# Shaping an Antibody Interface Against a Helix-Turn-Helix Protein

The target was a helix-turn-helix type 11 domain-containing protein from Bacteroidales, possibly a single domain of it: MKRIDLKKVLRMDFMIQHRCTGTPVEFAKKLELSRSVLFEYLAYLRYDLGIDILYDKYQCTYHYDGTNLYTALGLTPESNN

The starting binder was an antibody Fv: VH: QVQLVQSGAEVKKPGSSVKVSCKASGGTDDDYSISWVRQAPGQGLEYLGWIYLIYGTTKYNEKFKGRVTITADKSTSTAYMELSSLRSEDTAVYYCARKDYDEEGTHNNLYWGQGTMVTVSS VL: DVVMTQSPLSLPVTLGQPASISCRSSQSVADYSGISYLYWFQQRPGQSPRRLIYKVSNRDSGVPDRFSGSGSGTDFTLKISRVEAEDVGVYYCMQSLYKPRTFGQGTKLEIK

Predicted starting complex, target first:
Amino acid sequence: MKRIDLKKVLRMDFMIQHRCTGTPVEFAKKLELSRSVLFEYLAYLRYDLGIDILYDKYQCTYHYDGTNLYTALGLTPESNN
Amino acid sequence: QVQLVQSGAEVKKPGSSVKVSCKASGGTDDDYSISWVRQAPGQGLEYLGWIYLIYGTTKYNEKFKGRVTITADKSTSTAYMELSSLRSEDTAVYYCARKDYDEEGTHNNLYWGQGTMVTVSS
Amino acid sequence: DVVMTQSPLSLPVTLGQPASISCRSSQSVADYSGISYLYWFQQRPGQSPRRLIYKVSNRDSGVPDRFSGSGSGTDFTLKISRVEAEDVGVYYCMQSLYKPRTFGQGTKLEIK
């Protein structure tokens, strides 16, 4: 099983949710990953965790189209009204 | 270009099972998901679940857990939805829908099958 | 499950006039960044559903600009500025933030 850096996953979730990832190359650079390793992380989120991640080529950002990391893990922020 | 063709209409008795197929043609991308949605006569849409074909990951509406099984055969580009222990209220048109995920995760078209009528009657 | 409630369920409209469809969710469908995962679908008679609007207000490709979506919190609206004959059909809202994805009961739009 390939080792996944949880700190990078959490940073990915934040950036995707806030639509501030940039292009795939930019996103990889911000995470200190190669483009190919970025795609491995995205595949893990999409296919192992069932998270609905799309890329908007006009806004140059990844974004969620449904379930995010929190809802995929069954975590509901109760402090958010 | 992508076309989804579903299997034909079926008439089933209560307590039996039905397996509906959804075959994709015309596409070359293998990074996609298939969702299953149903619509009872005169009623709205109801989500059953989905599968990511490349890894076989499935998610289900808990309402149907234990009765619905979604599978896929990537070699034939075909997804399947099987519903067991059929009741009269399972009478509906069953749709498959495909969402593509290319390497960059581009916002892709959503493709729909033509629907499969399943009638459960004694 | 998140319950999506639409009103009206039947909407007769004179050709060329505006139409408005309301959708209410039983709980907020916004994530902690404030984005709401509320979608609108159109099903023309005898056809499969078609996505019109994603994430409240974004039109899908090829959707005419007479369709617009708005709303926040638990209250959402789909508007058609000038109804055309091709707009006849049933309209559904859907939320996708919480599993399972759930649809409203539908609003049937008809020409008077």

Numbering is sequential along each chain rather than by an antibody scheme. Binder residues are always marked heavy or light, and unmarked residues belong to the target.

The site spanned three neighboring regions. The heavy chain covered a helix end around R46, Y47 and G50. Both chains met the acidic pair D52 and D65, and the light chain continued over the loop leading to T71 and a patch from Q17 to R19. All structures and effects described here come from a predictive model, and real binding may differ.

## The helix end and the light-chain loops

Round 1 combined heavy Y52D with light D31Q/L97Y. The heavy tyrosine had rested against R46, Y47 and G50, light D31 against Q17, and light L97 against T71. The combination was strongly disfavored by the calculation. The variant could not be placed reliably, so its contacts offered no explanation.

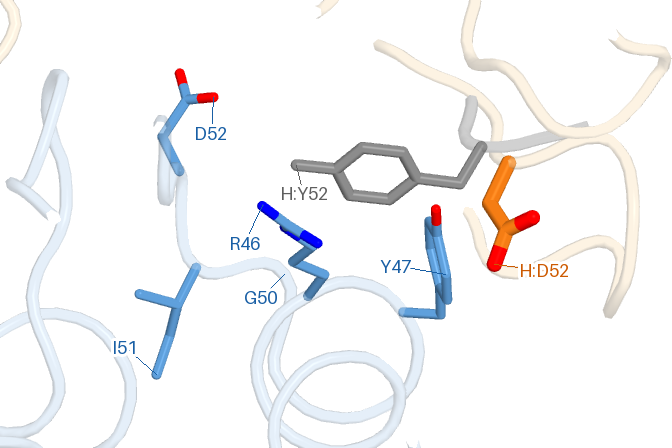
Heavy Y52D, overlaid on the earlier pose near R46, Y47 and G50, with the old side chain gray, the new one orange and target residues blue. Only one of the repeated predictions is pictured each time, with dashes for its possible hydrogen bonds; the description keeps to bonds found in a majority of the models.

Round 2 made light Y39H/L97A, altering a tyrosine hydrogen-bonded to the side chain and backbone of D65, and the leucine on T71. The pair was predicted to be very harmful. No dependable binding geometry emerged; the shorter side chains may have failed to reach their partners.

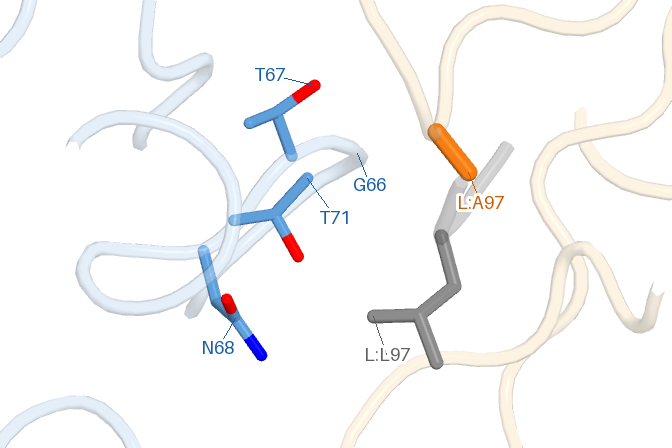
Light L97A beside T67, N68 and T71.

In round 3, light Y37W/Y98I replaced one ring lying along Y64, D65 and G66 and another touching T71. The calculation disfavored this, and the starting design remained the current lead. The variant's placement was uncertain, and neither change could be singled out.

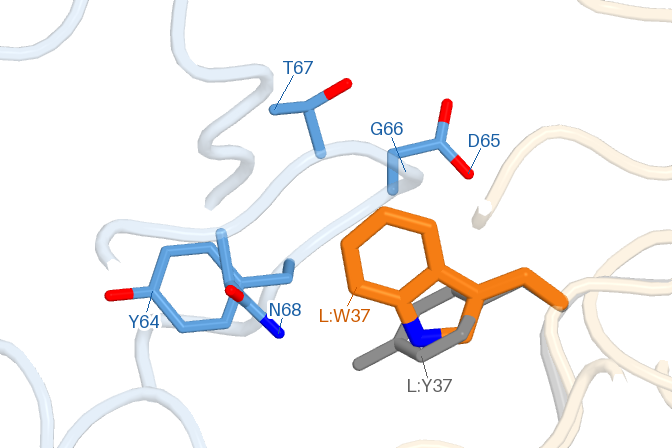
Light Y37W, overlaid on the earlier pose near Y64, D65 and G66.

## The heavy-chain loops and the target's D65 loop

Round 4 introduced heavy I54R/G105S. The isoleucine had no stable partner, while the glycine shared a backbone hydrogen bond with Y55. Predicted to be beneficial, the pair became the current lead. Heavy R54 only grazed Y47, and heavy Y52 gained a hydrogen bond to that residue. However, heavy S105 held no lasting contact, and heavy E104 let go of P24 and R35, so the contacts did not readily explain the gain.

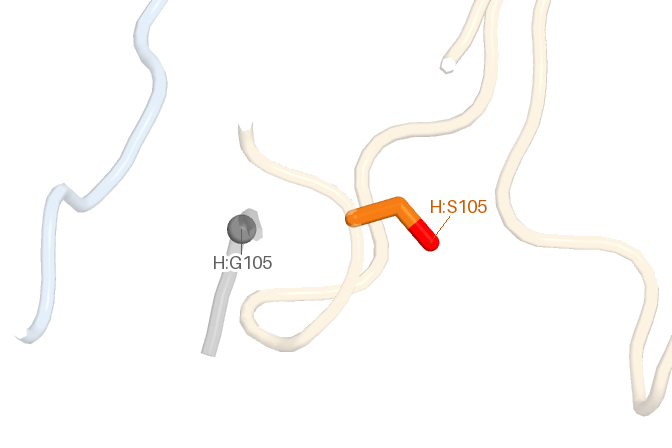
Heavy G105S, with the old binder overlaid on the new pose and no target residue near enough to draw.

Round 5 joined heavy Y55R/Y101I to light K99I. Heavy Y55 had leaned on Y47, heavy Y101 had bonded to D52 and touched L54, and light K99 had lain against T67. The calculation favored the set, and all three were carried forward. Heavy R55 kept the Y47 contact and added a salt bridge to D48, heavy I101 made only glancing contacts, and light I99 stayed on T67. Heavy K59 also gained a hydrogen bond to the L49 backbone. Arginine can pack with its stem while pairing its tip with an acid, a plausible advantage that was not tested alone.

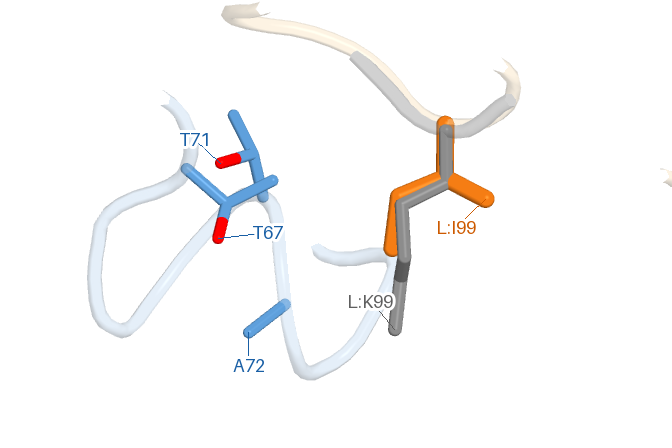
Light K99I near T67, T71 and A72.

Round 6 tried heavy R55S/E104K with light Y37K. These replaced the arginine on Y47 and D48, a glutamate brushing Y55 and K57, and the ring along Y64 to G66. The result was predicted to be strongly deleterious. No trustworthy complex was obtained, perhaps because a salt bridge and a broad packing surface were removed together.

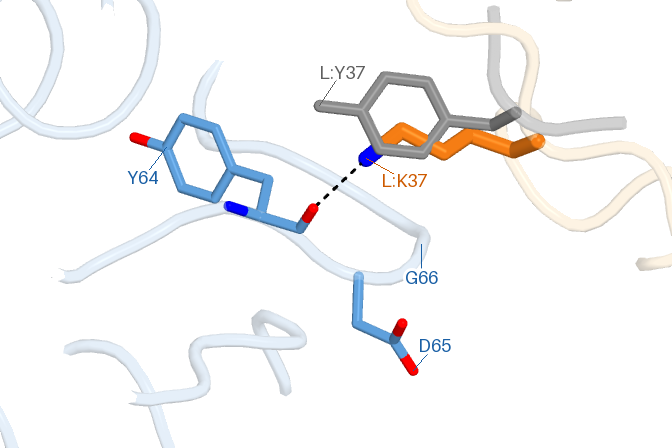
Light Y37K beside Y64, D65 and G66.

## The target strands and the stretch to T71

Round 7 combined heavy T106V/N108L with light K55F. Heavy T106 had skimmed the region around Y55, heavy N108 had touched L54, and light K55 had hydrogen-bonded to H63 and the Y64 backbone. The calculation strongly disfavored the set. The valine settled on Y55, the leucine found no stable partner, and the phenylalanine lay against R19, H63 and D65. Its ring could not replace the lysine's hydrogen bonds, and backbone bonds to T67 and T71 also disappeared, which may have outweighed the new packing.

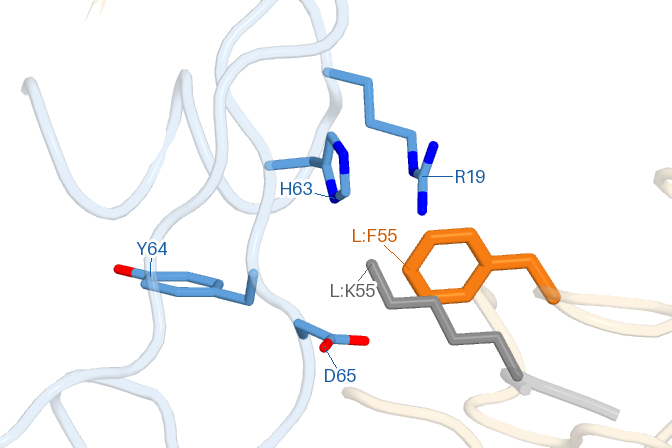
Light K55F among R19, H63, Y64 and D65.

Round 8 tested light L97Y alone, where leucine had packed against T71 and bonded to it through its own backbone. This change was predicted to be very harmful. Tyrosine preserved both interactions, leaving the penalty unexplained by the contacts.

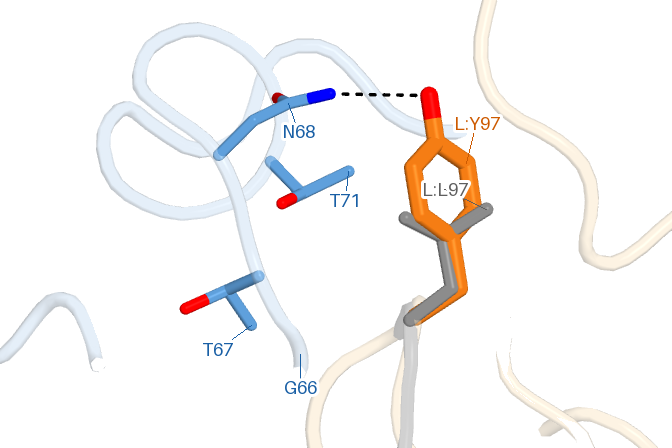
Light L97Y near G66, T67, N68 and T71.

In round 9, heavy I101Q replaced a side chain in faint contact with R46, Y47 and I53. The change was predicted to be neutral, and isoleucine was retained. Glutamine gained a hydrogen bond to D52, which may only have repaid the cost of taking polar groups out of water.

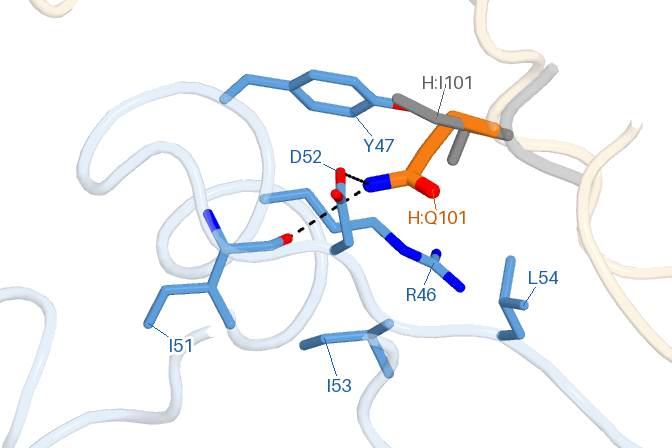
Heavy I101Q near R46, Y47, D52 and I53.

Round 10 made light D31N/S96Q. The aspartate had grazed Q17 and N68, and the serine had shared a backbone bond with T67. The pair was predicted to be deleterious. The T67 bond survived, while the asparagine and glutamine added bonds to the backbones of Q17 and D65, respectively. Extra hydrogen bonds were thus a poor guide here, and the cause remained unclear.

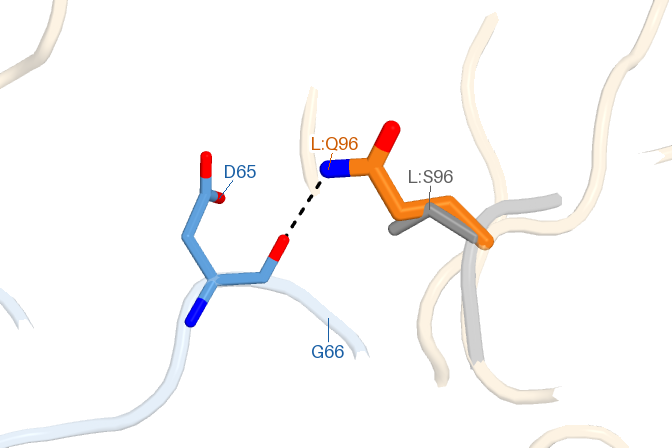
Light S96Q beside D65 and G66.

## The Q17 patch, T71 and the acidic pair

Round 11 paired heavy D100G with light Y32R. The aspartate had lacked a steady partner; the tyrosine had touched P77 and bonded through its backbone to Q17. The pair was predicted to be helpful and entered the current lead. Light R32 kept the Q17 bond, lay against Y70 and formed a salt bridge with D13, while heavy G100 just reached L54. Either the new charge pair or the removal of an unpaired acid could have contributed.

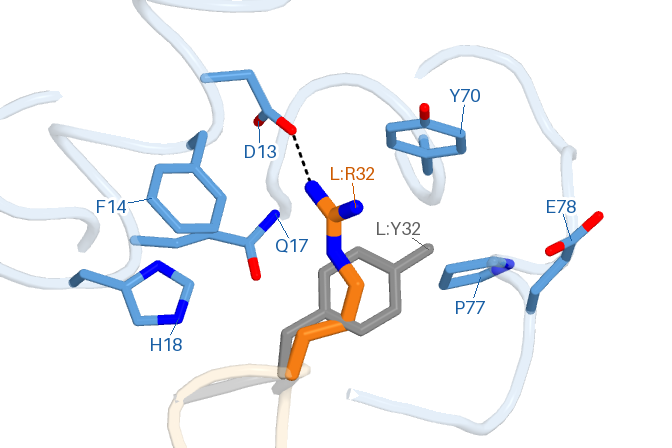
Light Y32R among D13, Q17, Y70, P77 and E78.

Round 12 repeated light L97Y in this new background, where the leucine still packed against and bonded to T71. It was again strongly disfavored by the calculation. This time the backbone bond was lost, and light K55 approached the like-charged R19. Since the bond had survived in round 8, a poor fit of the larger ring was a more consistent, though unproven, explanation.

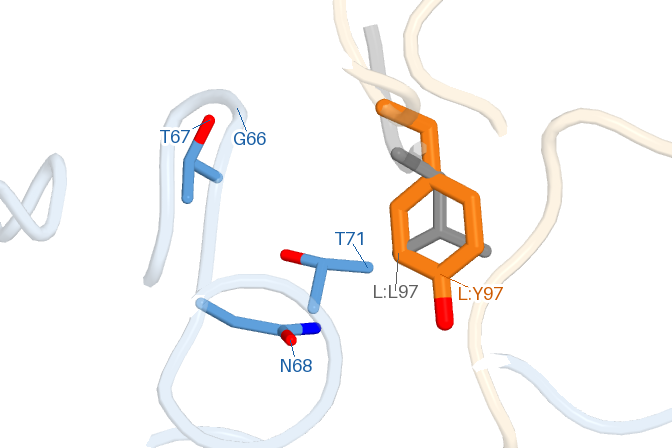
Light L97Y beside T67, N68 and T71.

Round 13 combined heavy K99Q with light I35E. The lysine had formed salt bridges to both D52 and D65, and the isoleucine had rested on R19. A strongly deleterious effect was predicted. Light E35 gained a salt bridge to R19, but heavy Q99 merely touched L54. The new charge pair probably could not make up for leaving the central acids without their lysine.

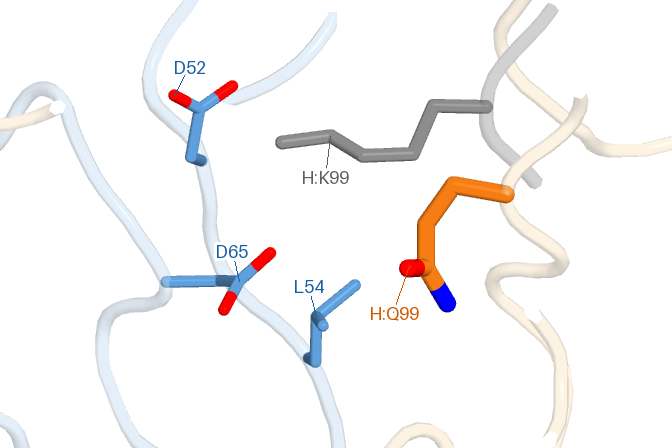
Heavy K99Q near D52, L54 and D65.

In round 14, heavy K99H altered the same bridging lysine, and light R32L replaced the arginine contacting D13, Q17 and Y70. These changes were predicted to be very harmful, and the model found no reliable arrangement. Histidine is mostly uncharged at neutral pH and leucine is nonpolar, so lost charge pairing at either site was a likely cause.

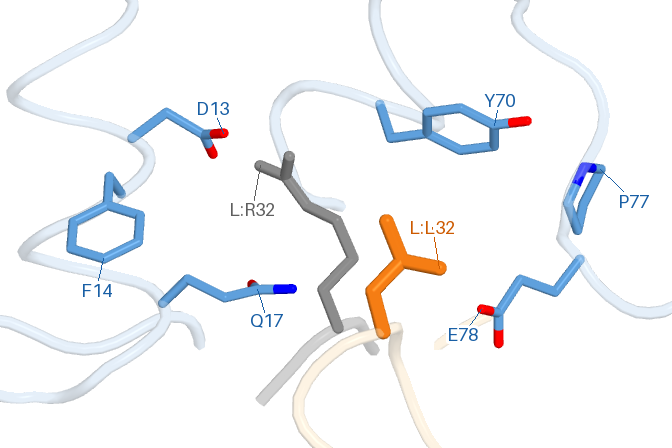
Light R32L near D13, Q17, Y70 and E78.

Round 15 made heavy K59L and light S33H. The lysine had bonded to the L49 backbone, while the serine had bonded to the Q17 backbone and touched H18. The calculation strongly disfavored the pair. Histidine packed against Q17 and H18 and bonded to the latter, but both original hydrogen bonds vanished, as did that from light R32 to Q17. Leucine's side chain cannot donate such a bond, and the larger histidine may have shifted its loop.

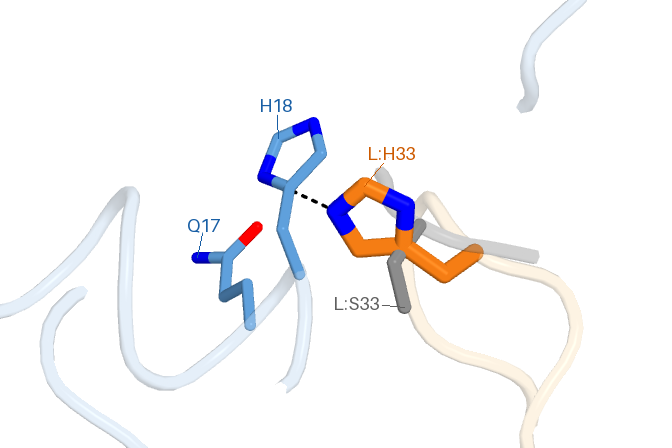
Light S33H beside Q17 and H18.

## The surface from R46 to L54

Round 16 tested heavy Y52S alone. By then, the tyrosine lay over G50 and hydrogen-bonded to its backbone and to D52. The change was predicted to be strongly deleterious. Serine touched only Y47, and neighboring contacts rearranged, with heavy K59 releasing L49. Glycine leaves the target backbone exposed, and serine was presumably too short to cover it as the ring had.

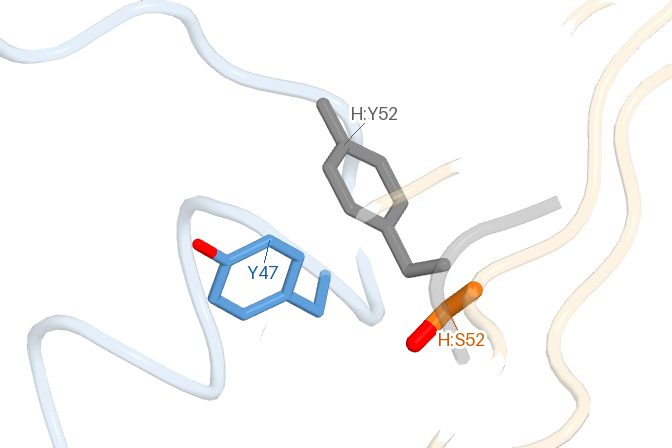
Heavy Y52S near Y47, with the old binder overlaid on the new pose.

Round 17 introduced heavy D102T at a position without a stable target contact. The calculation favored it, and it joined the current lead. Threonine packed against R46, while the adjacent heavy I101 gained contact with D52 and a backbone bond to I53. As a beta-branched residue, threonine may have encouraged an extended loop shape suited to pairing with the target strand.

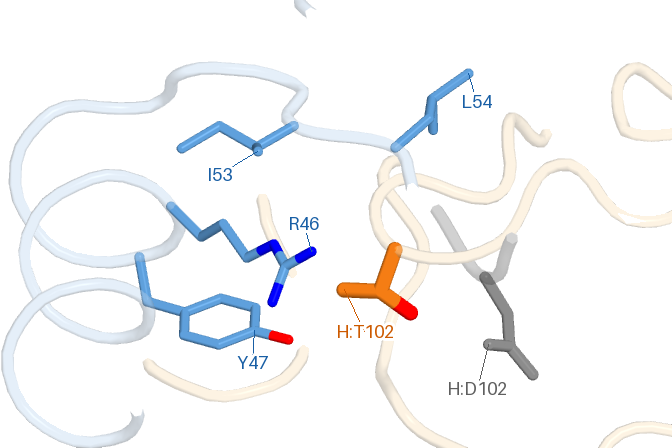
Heavy D102T near R46, Y47, I53 and L54.

Round 18 combined heavy I101F with light Y37M. The isoleucine had touched Y47 and D52 and held the I53 bond, and the tyrosine had covered Y64 to G66. The pair was predicted to be harmful. Phenylalanine reached R46, Y47 and L54, but the I53 bond was lost, heavy T102 left R46, and methionine missed Y64. Disturbed strand pairing or reduced loop coverage could have been responsible.

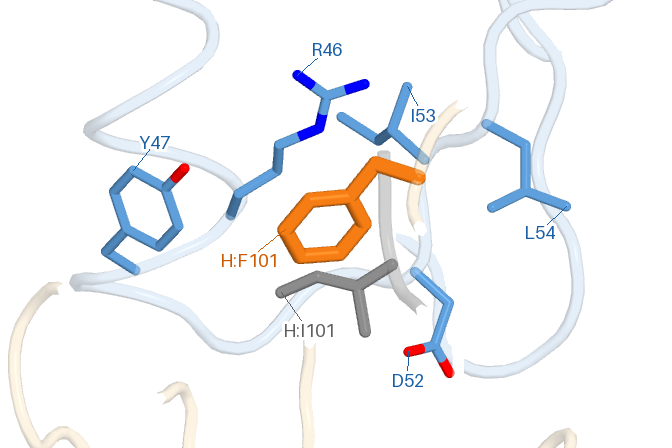
Heavy I101F among R46, Y47, D52, I53 and L54.

## The whole interface

The best design came from round 17 and carried heavy I54R/Y55R/D100G/Y101I/D102T/G105S with light Y32R/K99I: VH: QVQLVQSGAEVKKPGSSVKVSCKASGGTDDDYSISWVRQAPGQGLEYLGWIYLRRGTTKYNEKFKGRVTITADKSTSTAYMELSSLRSEDTAVYYCARKGITEESTHNNLYWGQGTMVTVSS VL: DVVMTQSPLSLPVTLGQPASISCRSSQSVADRSGISYLYWFQQRPGQSPRRLIYKVSNRDSGVPDRFSGSGSGTDFTLKISRVEAEDVGVYYCMQSLYIPRTFGQGTKLEIK

It was strongly favored over the start by the calculation, and its interface was predicted with confidence. In this model, light R32 paired with E78 rather than D13.

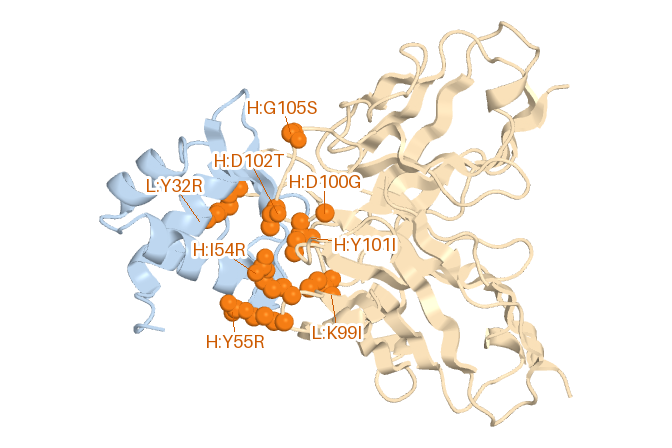
The final complex, with the target pale blue, the binder pale orange and side chains that differ from the start as orange spheres.

Overall, the predictions favored positive side chains facing the target's acids: heavy K99 between D52 and D65, light R101 at D52, heavy R55 at D48, and light R32 near D13 or E78. They also favored keeping tyrosines at light 37 and 39 by the D65 loop, and hydrogen-bond donors at heavy K59, light S33 and light K55. These preferences rested on modelled contacts or combined changes.

Single changes gave firmer guidance. The predictions favored tyrosine over serine at heavy 52 above G50, threonine over aspartate at heavy 102 beside R46, and leucine over tyrosine at light 97 against T71. Heavy 101 accepted isoleucine or glutamine before its backbone paired with I53. The calculations argued against neutralizing the central lysine, shrinking the ring over G50, enlarging the leucine at T71, or trading established backbone hydrogen bonds for extra side-chain contact.